Building a minibinder against a VRR-NUC domain protein, edit by edit

The target is a VRR-NUC domain-containing protein from Bacillales, and the binder is a 65-residue minibinder.

Target sequence: MTESQIENYLKQEIEKLNGLCLKFVSPGNKGVPDRIIILPNGNVVFAELKNGKQGRLSALQVRMQAVLKRLKCRTYVLTTKTEVDKLIAELRVEL
Starting binder sequence: SDEEVRRALVKFLIQMKAFAKEERERLEKNEGKGDKDGLTPDDMDLVDEFIKKFDSFIKERFPDN

Folding the sequences together gives this model.
Amino acid sequence: MTESQIENYLKQEIEKLNGLCLKFVSPGNKGVPDRIIILPNGNVVFAELKNGKQGRLSALQVRMQAVLKRLKCRTYVLTTKTEVDKLIAELRVEL
Amino acid sequence: SDEEVRRALVKFLIQMKAFAKEERERLEKNEGKGDKDGLTPDDMDLVDEFIKKFDSFIKERFPDN
Repeated sequence: MTESQIENYLKQEIEKLNGLCLKFVSPGNKGVPDRIIILPNGNVVFAELKNGKQGRLSALQVRMQAVLKRLKCRTYVLTTKTEVDKLIAELRVEL
Repeated sequence: SDEEVRRALVKFLIQMKAFAKEERERLEKNEGKGDKDGLTPDDMDLVDEFIKKFDSFIKERFPDN
């Protein structure tokens, strides 16, 4: 699947949970996640989308992931449909 | 509703700022040295930038009435 296909799939699955999957920042903002997910229970989750062929994080992205985790932010790097399915399953249980 | 989403995001912003303040205080107690589990002074610049972008996101996407 392309990055765009994974993005569309994620957005659709989040909307089925009555959540929002929004673009967080414009392209060119180094290191920050692509997507912000907001769920009906008020939880906020960040997602970085990568194509499996080219889906390696830059050094800045790796550093930002560490920073976000220290701030107790839930953040994920998603490269496959299977990874999206696992996230959706986790979020569904928490609702 | 957009108002419910905005409130959730503002609450999250406040929590991030609190964690950032605690981390900054930890750095000061360690005399500016990071420990292996903590953030460095350079990392705190990334924290500040992220919080600013998150605040801007709220204001642009979910503006006040």

Nothing here was tested at the bench; the structures and every effect on binding were computed by a model.

1. The first edit was E23N, in helix 1 of the binder. E23 lay against the target's R70 and formed a salt bridge with it. The modeled complex suggested that E23N, versus the working design, loosened binding to the target, so E23 stayed. N23 made only slight contact with the target's L71, while the binder's L9 gained a contact with the target's V44. The likely reason is charge: asparagine is neutral and cannot pair with an arginine as glutamate does.

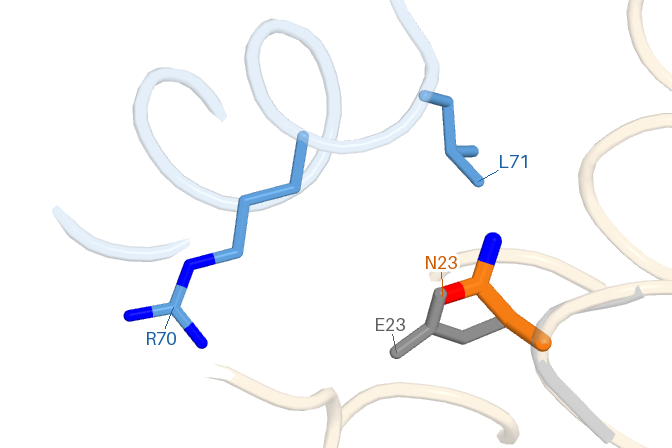
E23N beside the target's R70 and L71, with the old side chain in gray, the new one in orange and the target's residues in blue. These views use one predicted model apiece and draw its polar contacts as dashes; the description keeps to bonds found in a majority of the models.

2. Next came F57D, in helix 2. F57 sat among the target's L22, F24 and I36, a greasy patch. In the F57D mutant, recognition of the target was predicted to be poorer, and the edit was dropped. D57 touched the target's F24 and V25, and its side chain hydrogen-bonded to the backbone of V25. The binder's R61 also gained a hydrogen bond to the backbone of K23, but F62 lost its contact with L22. Probably a small, charged side chain was a poor substitute for a large aromatic one on a nonpolar surface.

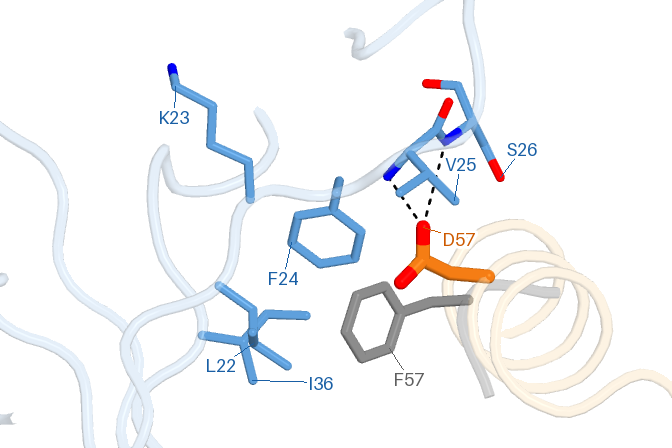
F57D near the target's L22, F24, V25 and I36.

3. Consider A20L, D43E and K53S, made together. A20, in helix 1, only grazed the target's L71. In helix 2, D43 formed a salt bridge with R63 and touched V67, and K53 contacted and hydrogen-bonded to N29. Relative to the working design, the predicted affinity of this binder for the target was lowered, and none of the three was kept. L20 found no lasting partner on the target. E43 stayed on V67 but moved its salt bridge to R70, and S53 touched F24 and hydrogen-bonded to S26. In helix 1, M16 lost C73 and F19 lost K72. The drop cannot be pinned on any one edit.

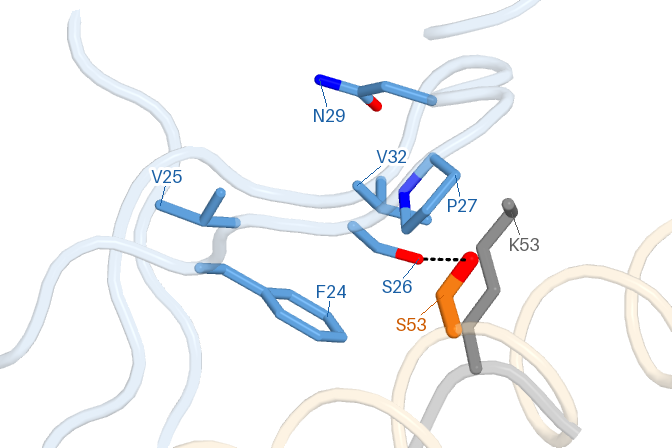
K53S near the target's F24, S26 and N29.

4. This mutant carried L9E, L46D and R61Y. L9, in helix 1, rested on the target's I38; in helix 2, L46 covered R63 and M64, and R61 touched L22. My guess, following the model, is that the trio weakened binding greatly, and the working design was left alone. The model could not place the mutant reliably, so its new contacts are unknown. Two greasy leucines had become acids, which may have cost nonpolar contact, but the edits were never separated.

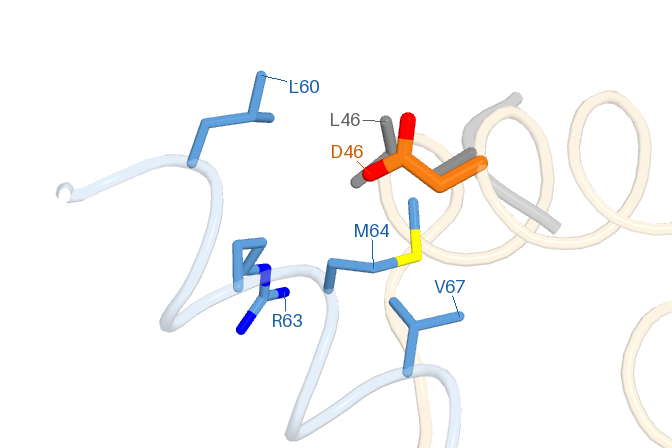
L46D, laid onto the earlier design's pose, near the target's L60, R63, M64 and V67.

5. Four edits came together here: D43E, F50H and F57V in helix 2, and F62Y in the loop after it. D43 paired with the target's R63 and touched V67. F50 sat among F24, V32, F46 and L68, F57 among L22, F24 and I36, and F62 against L22. The modeled complex suggested that this set, versus the working design, loosened binding to the target by a wide margin, and it was discarded. No trustworthy placement emerged. Two phenylalanines had given way to smaller side chains, a plausible loss of greasy surface, though the blame stays shared.

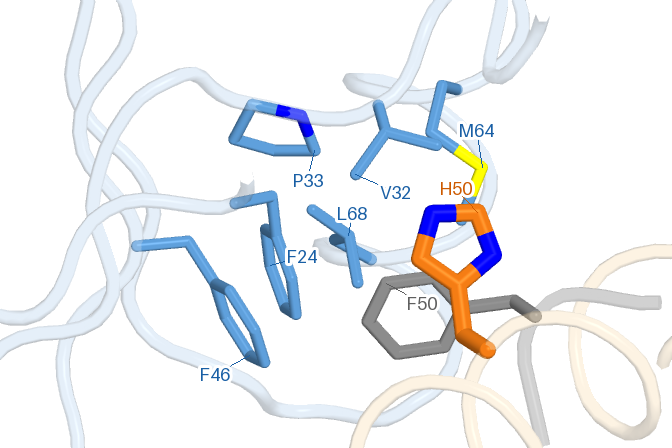
F50H near the target's F24, V32, F46, M64 and L68.

6. F57H was then made alone, again where F57 met the target's L22, F24 and I36. In the F57H mutant, recognition of the target was predicted to be far poorer, so the phenylalanine remained. The model gave no dependable pose, which leaves the new contacts unknown. Histidine is aromatic but smaller and more polar than phenylalanine, and that probably suited this nonpolar patch badly.

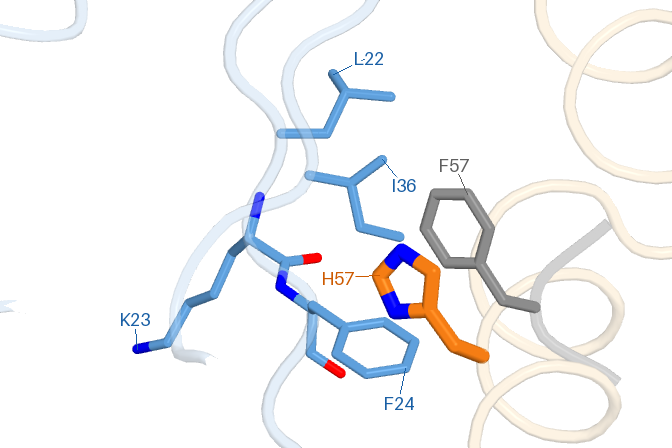
F57H near the target's L22, F24 and I36.

7. Consider D37A, in the loop between the helices. D37 hydrogen-bonded to the target's R70 through its own backbone, not its side chain. Relative to the working design, the predicted affinity of this binder for the target was raised, and A37 was carried forward. A37 kept the same backbone hydrogen bond. Elsewhere, the unchanged K53 gained contact with F24, a hydrogen bond to that residue's backbone and another to S26. The aspartate side chain was evidently not needed for the bond to R70, but the contacts do not show why losing it should have helped.

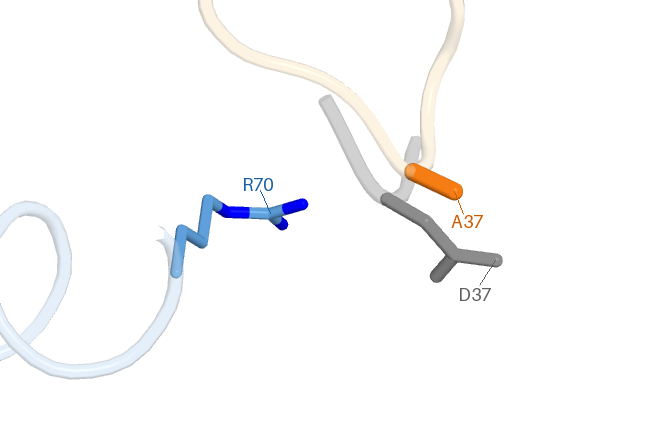
D37A beside the target's R70.

8. Onto the design with A37 went L9A, V47L, K53L and F54Y. L9 rested on the target's I38. In helix 2, V47 touched L71, and F54 sat among F24, I36 and F46. K53 contacted F24 and N29 and hydrogen-bonded to S26, N29 and the backbone of F24. My guess, in line with the prediction, is that this group weakened binding severely, and the working design did not change. A9 and L53 made only faint contacts, L47 shifted to V67, and Y54 kept I36 and F46 but lost F24. M16 gained L71 and F50 gained V32, while F19 lost K72 and F62 lost L22. One likely contributor is that leucine's side chain cannot make the hydrogen bonds K53 had made.

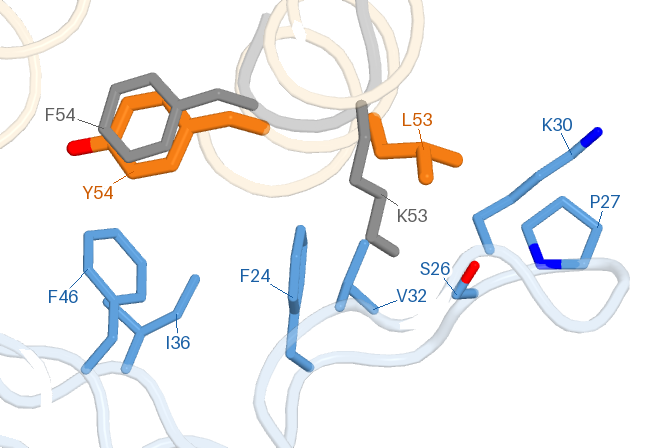
K53L and F54Y near the target's F24, S26, V32, I36 and F46.

9. The next mutant combined L9I and F19D in helix 1, D43E in helix 2 and F62V in the final loop. L9 touched the target's I38, F19 lay on L71 and K72, D43 paired with R63 and touched V67, and F62 met L22. The modeled complex suggested that the four edits, versus the working design, loosened binding to the target drastically, and all were set aside. Without a reliable pose, there were no contacts to explain the result, and no single edit can be blamed.

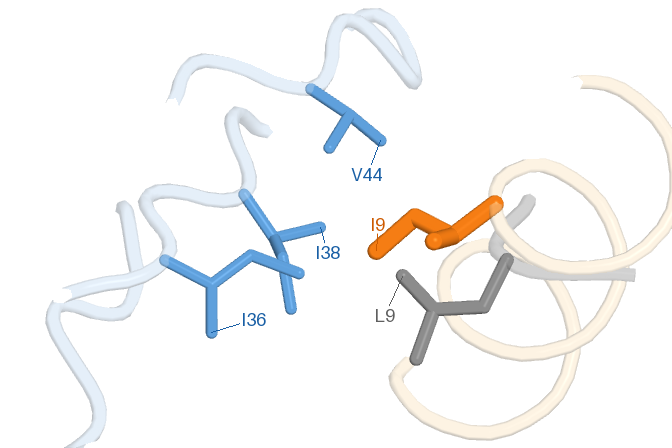
L9I, laid onto the earlier design's pose, near the target's I36, I38 and V44.

10. D42Q, D43Q and F50Y all fell in helix 2. D42 hydrogen-bonded to the target's R63 through its backbone, D43 formed a salt bridge with R63 and touched V67, and F50 sat among F24, F46, M64 and L68. In this triple mutant, recognition of the target was predicted to be much poorer, and the earlier residues stayed. The pose was again too uncertain to read. Glutamine is neutral, so Q43 could not have kept the salt bridge, which may be part of the answer.

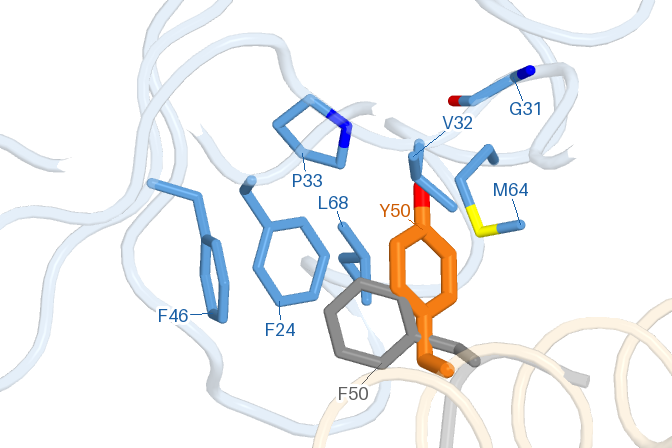
F50Y, laid onto the earlier design's pose, near the target's F24, V32, F46, M64 and L68.

11. Consider L9G, L46F, F50N and F54L. L9 touched the target's I38, and L46 covered L60, R63 and M64. F50 sat among F24, F46, M64 and L68, and F54 among F24, I36 and F46. Relative to the working design, the predicted affinity of this binder for the target was lowered sharply, so nothing was carried over. The model settled on no clear pose. Three of the four edits shrank a greasy side chain or made it polar, which probably stripped away nonpolar contact, though their separate effects are unknown.

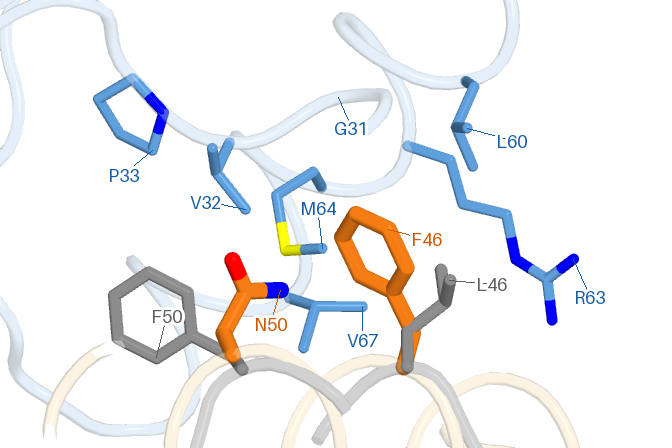
L46F and F50N, laid onto the earlier design's pose, near the target's V32, L60, R63, M64 and V67.

12. This mutant joined F19L, in helix 1, to E49D and K53Y, in helix 2. F19 lay on the target's L71 and K72, and E49 had no lasting contact. K53 touched F24 and N29 and hydrogen-bonded to S26, N29 and the backbone of F24. My guess, based on the computed ranking, is that the set strengthened binding, and all three edits entered the working design. L19 kept both of F19's contacts, and D49 still met nothing. Y53 gave up the bonds to S26 and N29 but kept the one to F24's backbone, still touched F24 and N29, and added V32, which F50 also gained. Tyrosine offers both a broad ring and a polar hydroxyl, which may suit this mixed spot, but K53Y was not tried alone.

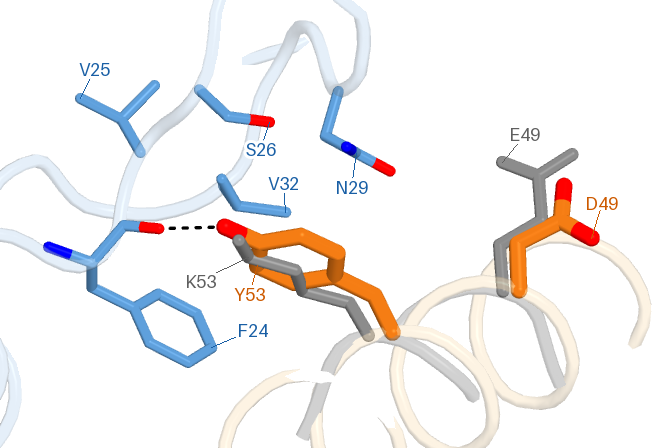
K53Y and E49D near the target's F24, S26, N29 and V32.

13. V5I was a single edit in helix 1, where V5 touched the target's L20 and I38. The modeled complex suggested that V5I, versus the working design, did not change binding to the target appreciably, and V5 was retained. I5 met the same two residues. Both side chains are nonpolar and similar in size, which probably explains the tie.

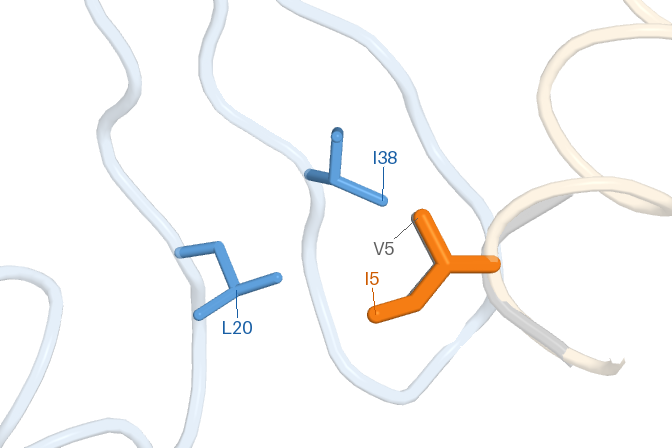
V5I near the target's L20 and I38.

14. A8Y and F12L, in helix 1, came with L39K, in the loop, and F54H, in helix 2. A8 touched the target's G42, F12 met V44, F46 and C73, L39 lay on R70, and F54 sat among F24, I36 and F46. In the mutant with all four, recognition of the target was predicted to be far poorer, and the set was rejected. No firm pose was found. L39K would have placed a positive charge near the positive R70, a possible contributor among several.

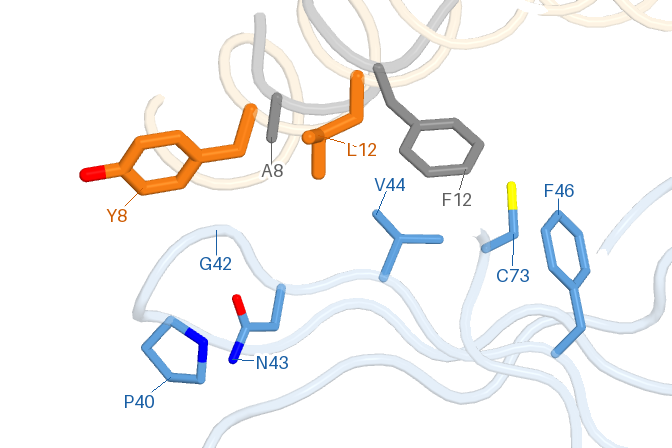
F12L and A8Y near the target's G42, V44, F46 and C73.

15. Consider F12E, Q15R and L19E, all in helix 1, with F62Y in the final loop. F12 touched the target's V44, F46 and C73, Q15 had no lasting contact, L19 lay on L71 and K72, and F62 met L22. Relative to the working design, the predicted affinity of this binder for the target was raised, and all four edits were carried forward. E12 kept only V44. R15's side chain hydrogen-bonded to the backbones of L71 and K72, E19 kept its contacts and added a salt bridge with K72, and Y62 stayed on L22. L9 also gained I36 and V44. The opposite charges of E19 and K72 offer a likely reason, though the four edits were not separated.

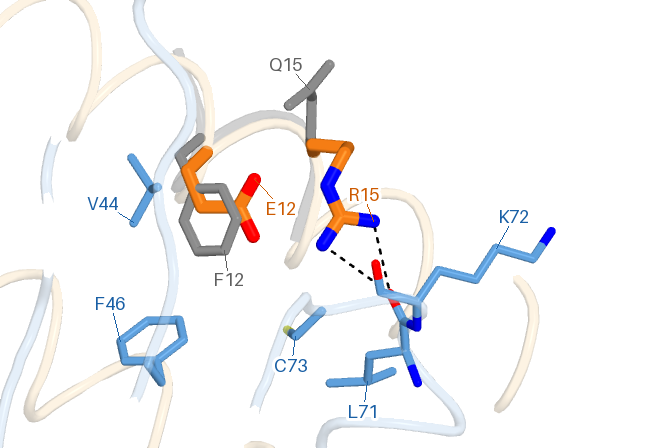
F12E and Q15R near the target's V44, F46, L71, K72 and C73.

16. V5I returned, now with A20V, also in helix 1, and R61Q, in helix 2. V5 touched the target's L20 and I38, A20 grazed L71, and R61 grazed L22. My guess, as the model has it, is that the trio weakened binding, and the working design was kept. I5 held only a light touch on L20, V20 settled more firmly on L71, and Q61 did no more than R61 had. L9 traded I36 and V44 for L20, A8 lost G42, E12 gained G42 and M16 gained V44. Contacts were reshuffled rather than simply lost, so they do not clearly explain the decline.

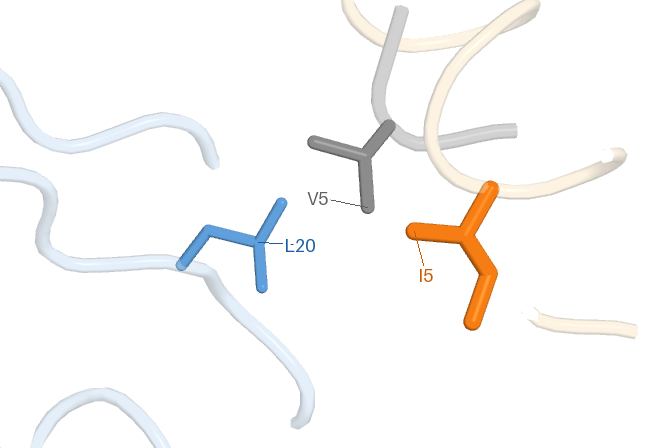
V5I near the target's L20, with the old binder laid onto the new pose.

17. E12D, E19F and A20M were all in helix 1. E12 touched the target's V44, E19 lay on L71 and K72 and formed a salt bridge with K72, and A20 grazed L71. The modeled complex suggested that the three edits, versus the working design, loosened binding to the target heavily, and the glutamates and alanine stayed. The pose could not be trusted. Phenylalanine has no charge to pair with K72, but the starting design also had F19, so that loss alone hardly accounts for so large a drop.

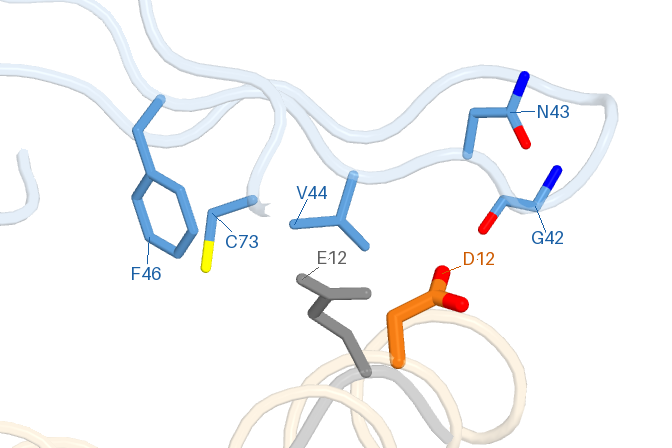
E12D, laid onto the earlier design's pose, near the target's G42, V44, F46 and C73.

18. The next four edits were D42S, F50H and Y53F, in helix 2, and Y62W, in the final loop. D42's backbone hydrogen-bonded to the target's R63. F50 sat among F24, V32, F46, M64 and L68. Y53 touched F24, N29 and V32 and hydrogen-bonded to F24's backbone, and Y62 met L22. In this mutant, recognition of the target was predicted to be very much poorer, and the edits were abandoned. No dependable pose was available. Phenylalanine lacks tyrosine's hydroxyl, so F53 could not have kept that side-chain hydrogen bond, one possible cost among the four.

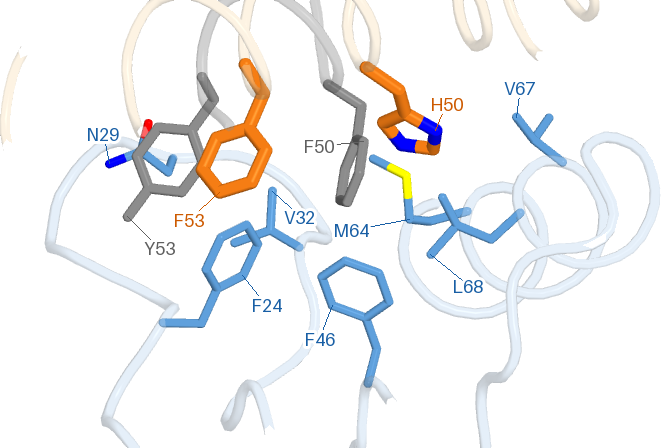
F50H and Y53F, laid onto the earlier design's pose, near the target's F24, N29, V32, F46, M64 and L68.

19. Consider F57H once more, now in the improved background, where F57 still met the target's L22, F24 and I36. Relative to the working design, the predicted affinity of this binder for the target was lowered, and F57 stayed. This time there was a pose to read: H57 touched only F24. R61 moved onto L22, but L9 lost I36. The smaller, more polar ring probably covered less of the greasy patch.

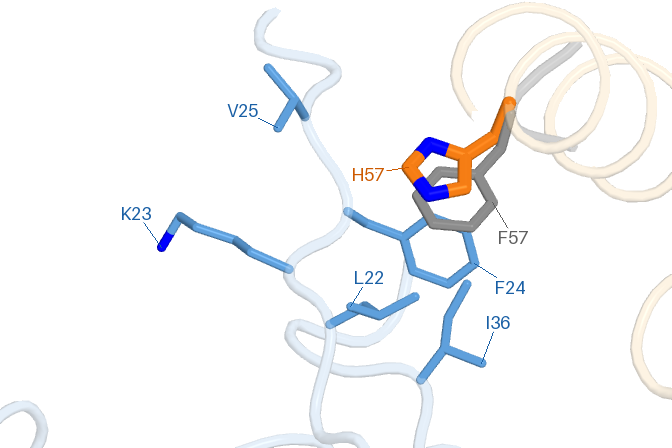
F57H near the target's L22, F24, V25 and I36.

The overall best was therefore the mutant from paragraph 15, carrying F12E, Q15R, F19E (by way of L19), D37A, E49D, K53Y and F62Y. It was predicted to bind far better than the start, with a confidently modeled interface.

Final binder sequence: SDEEVRRALVKELIRMKAEAKEERERLEKNEGKGDKAGLTPDDMDLVDDFIKYFDSFIKERYPDN

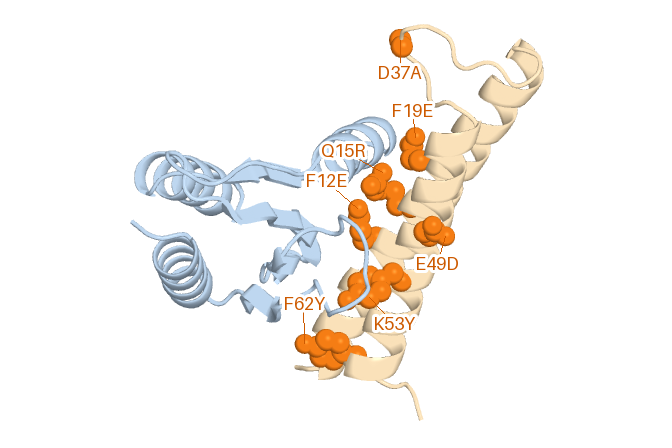
The whole final complex, with the target in pale blue, the binder in pale orange and the side chains that differ from the start as orange spheres.

What this target wants from a binder, as far as the predictions go, is a greasy core with well-placed charges around it. F50, F54 and F57 carry the core, meeting the target's F24 and its nonpolar neighbors. The case is clearest at F57, where aspartate and histidine each lowered predicted binding alone. Replacements at F50 and F54 appeared only in groups that did worse, so their importance is likely but not isolated. L9 and L46 call for similar caution. V5 tolerated isoleucine when that was the only change.

Around the core, the target presents R63, R70 and K72, and the predictions favor acids facing them. E23 has the firmest support, since removing its charge alone was unfavorable. D43 pairs with R63 and E19 with K72, but their edits were always made in company. At position 53, tyrosine combined ring contacts with a hydrogen bond to the target's backbone, and R15 also reached backbone; both arrived in groups that improved. A37 needs no special side chain, because its own backbone makes the bond to R70.

The predictions advise against polar or shrunken replacements at F57, against neutralizing E23 and, more tentatively, against adding positive charge near R70. They also favor testing edits singly at the core, since most of the large predicted losses came from groups whose members cannot be told apart.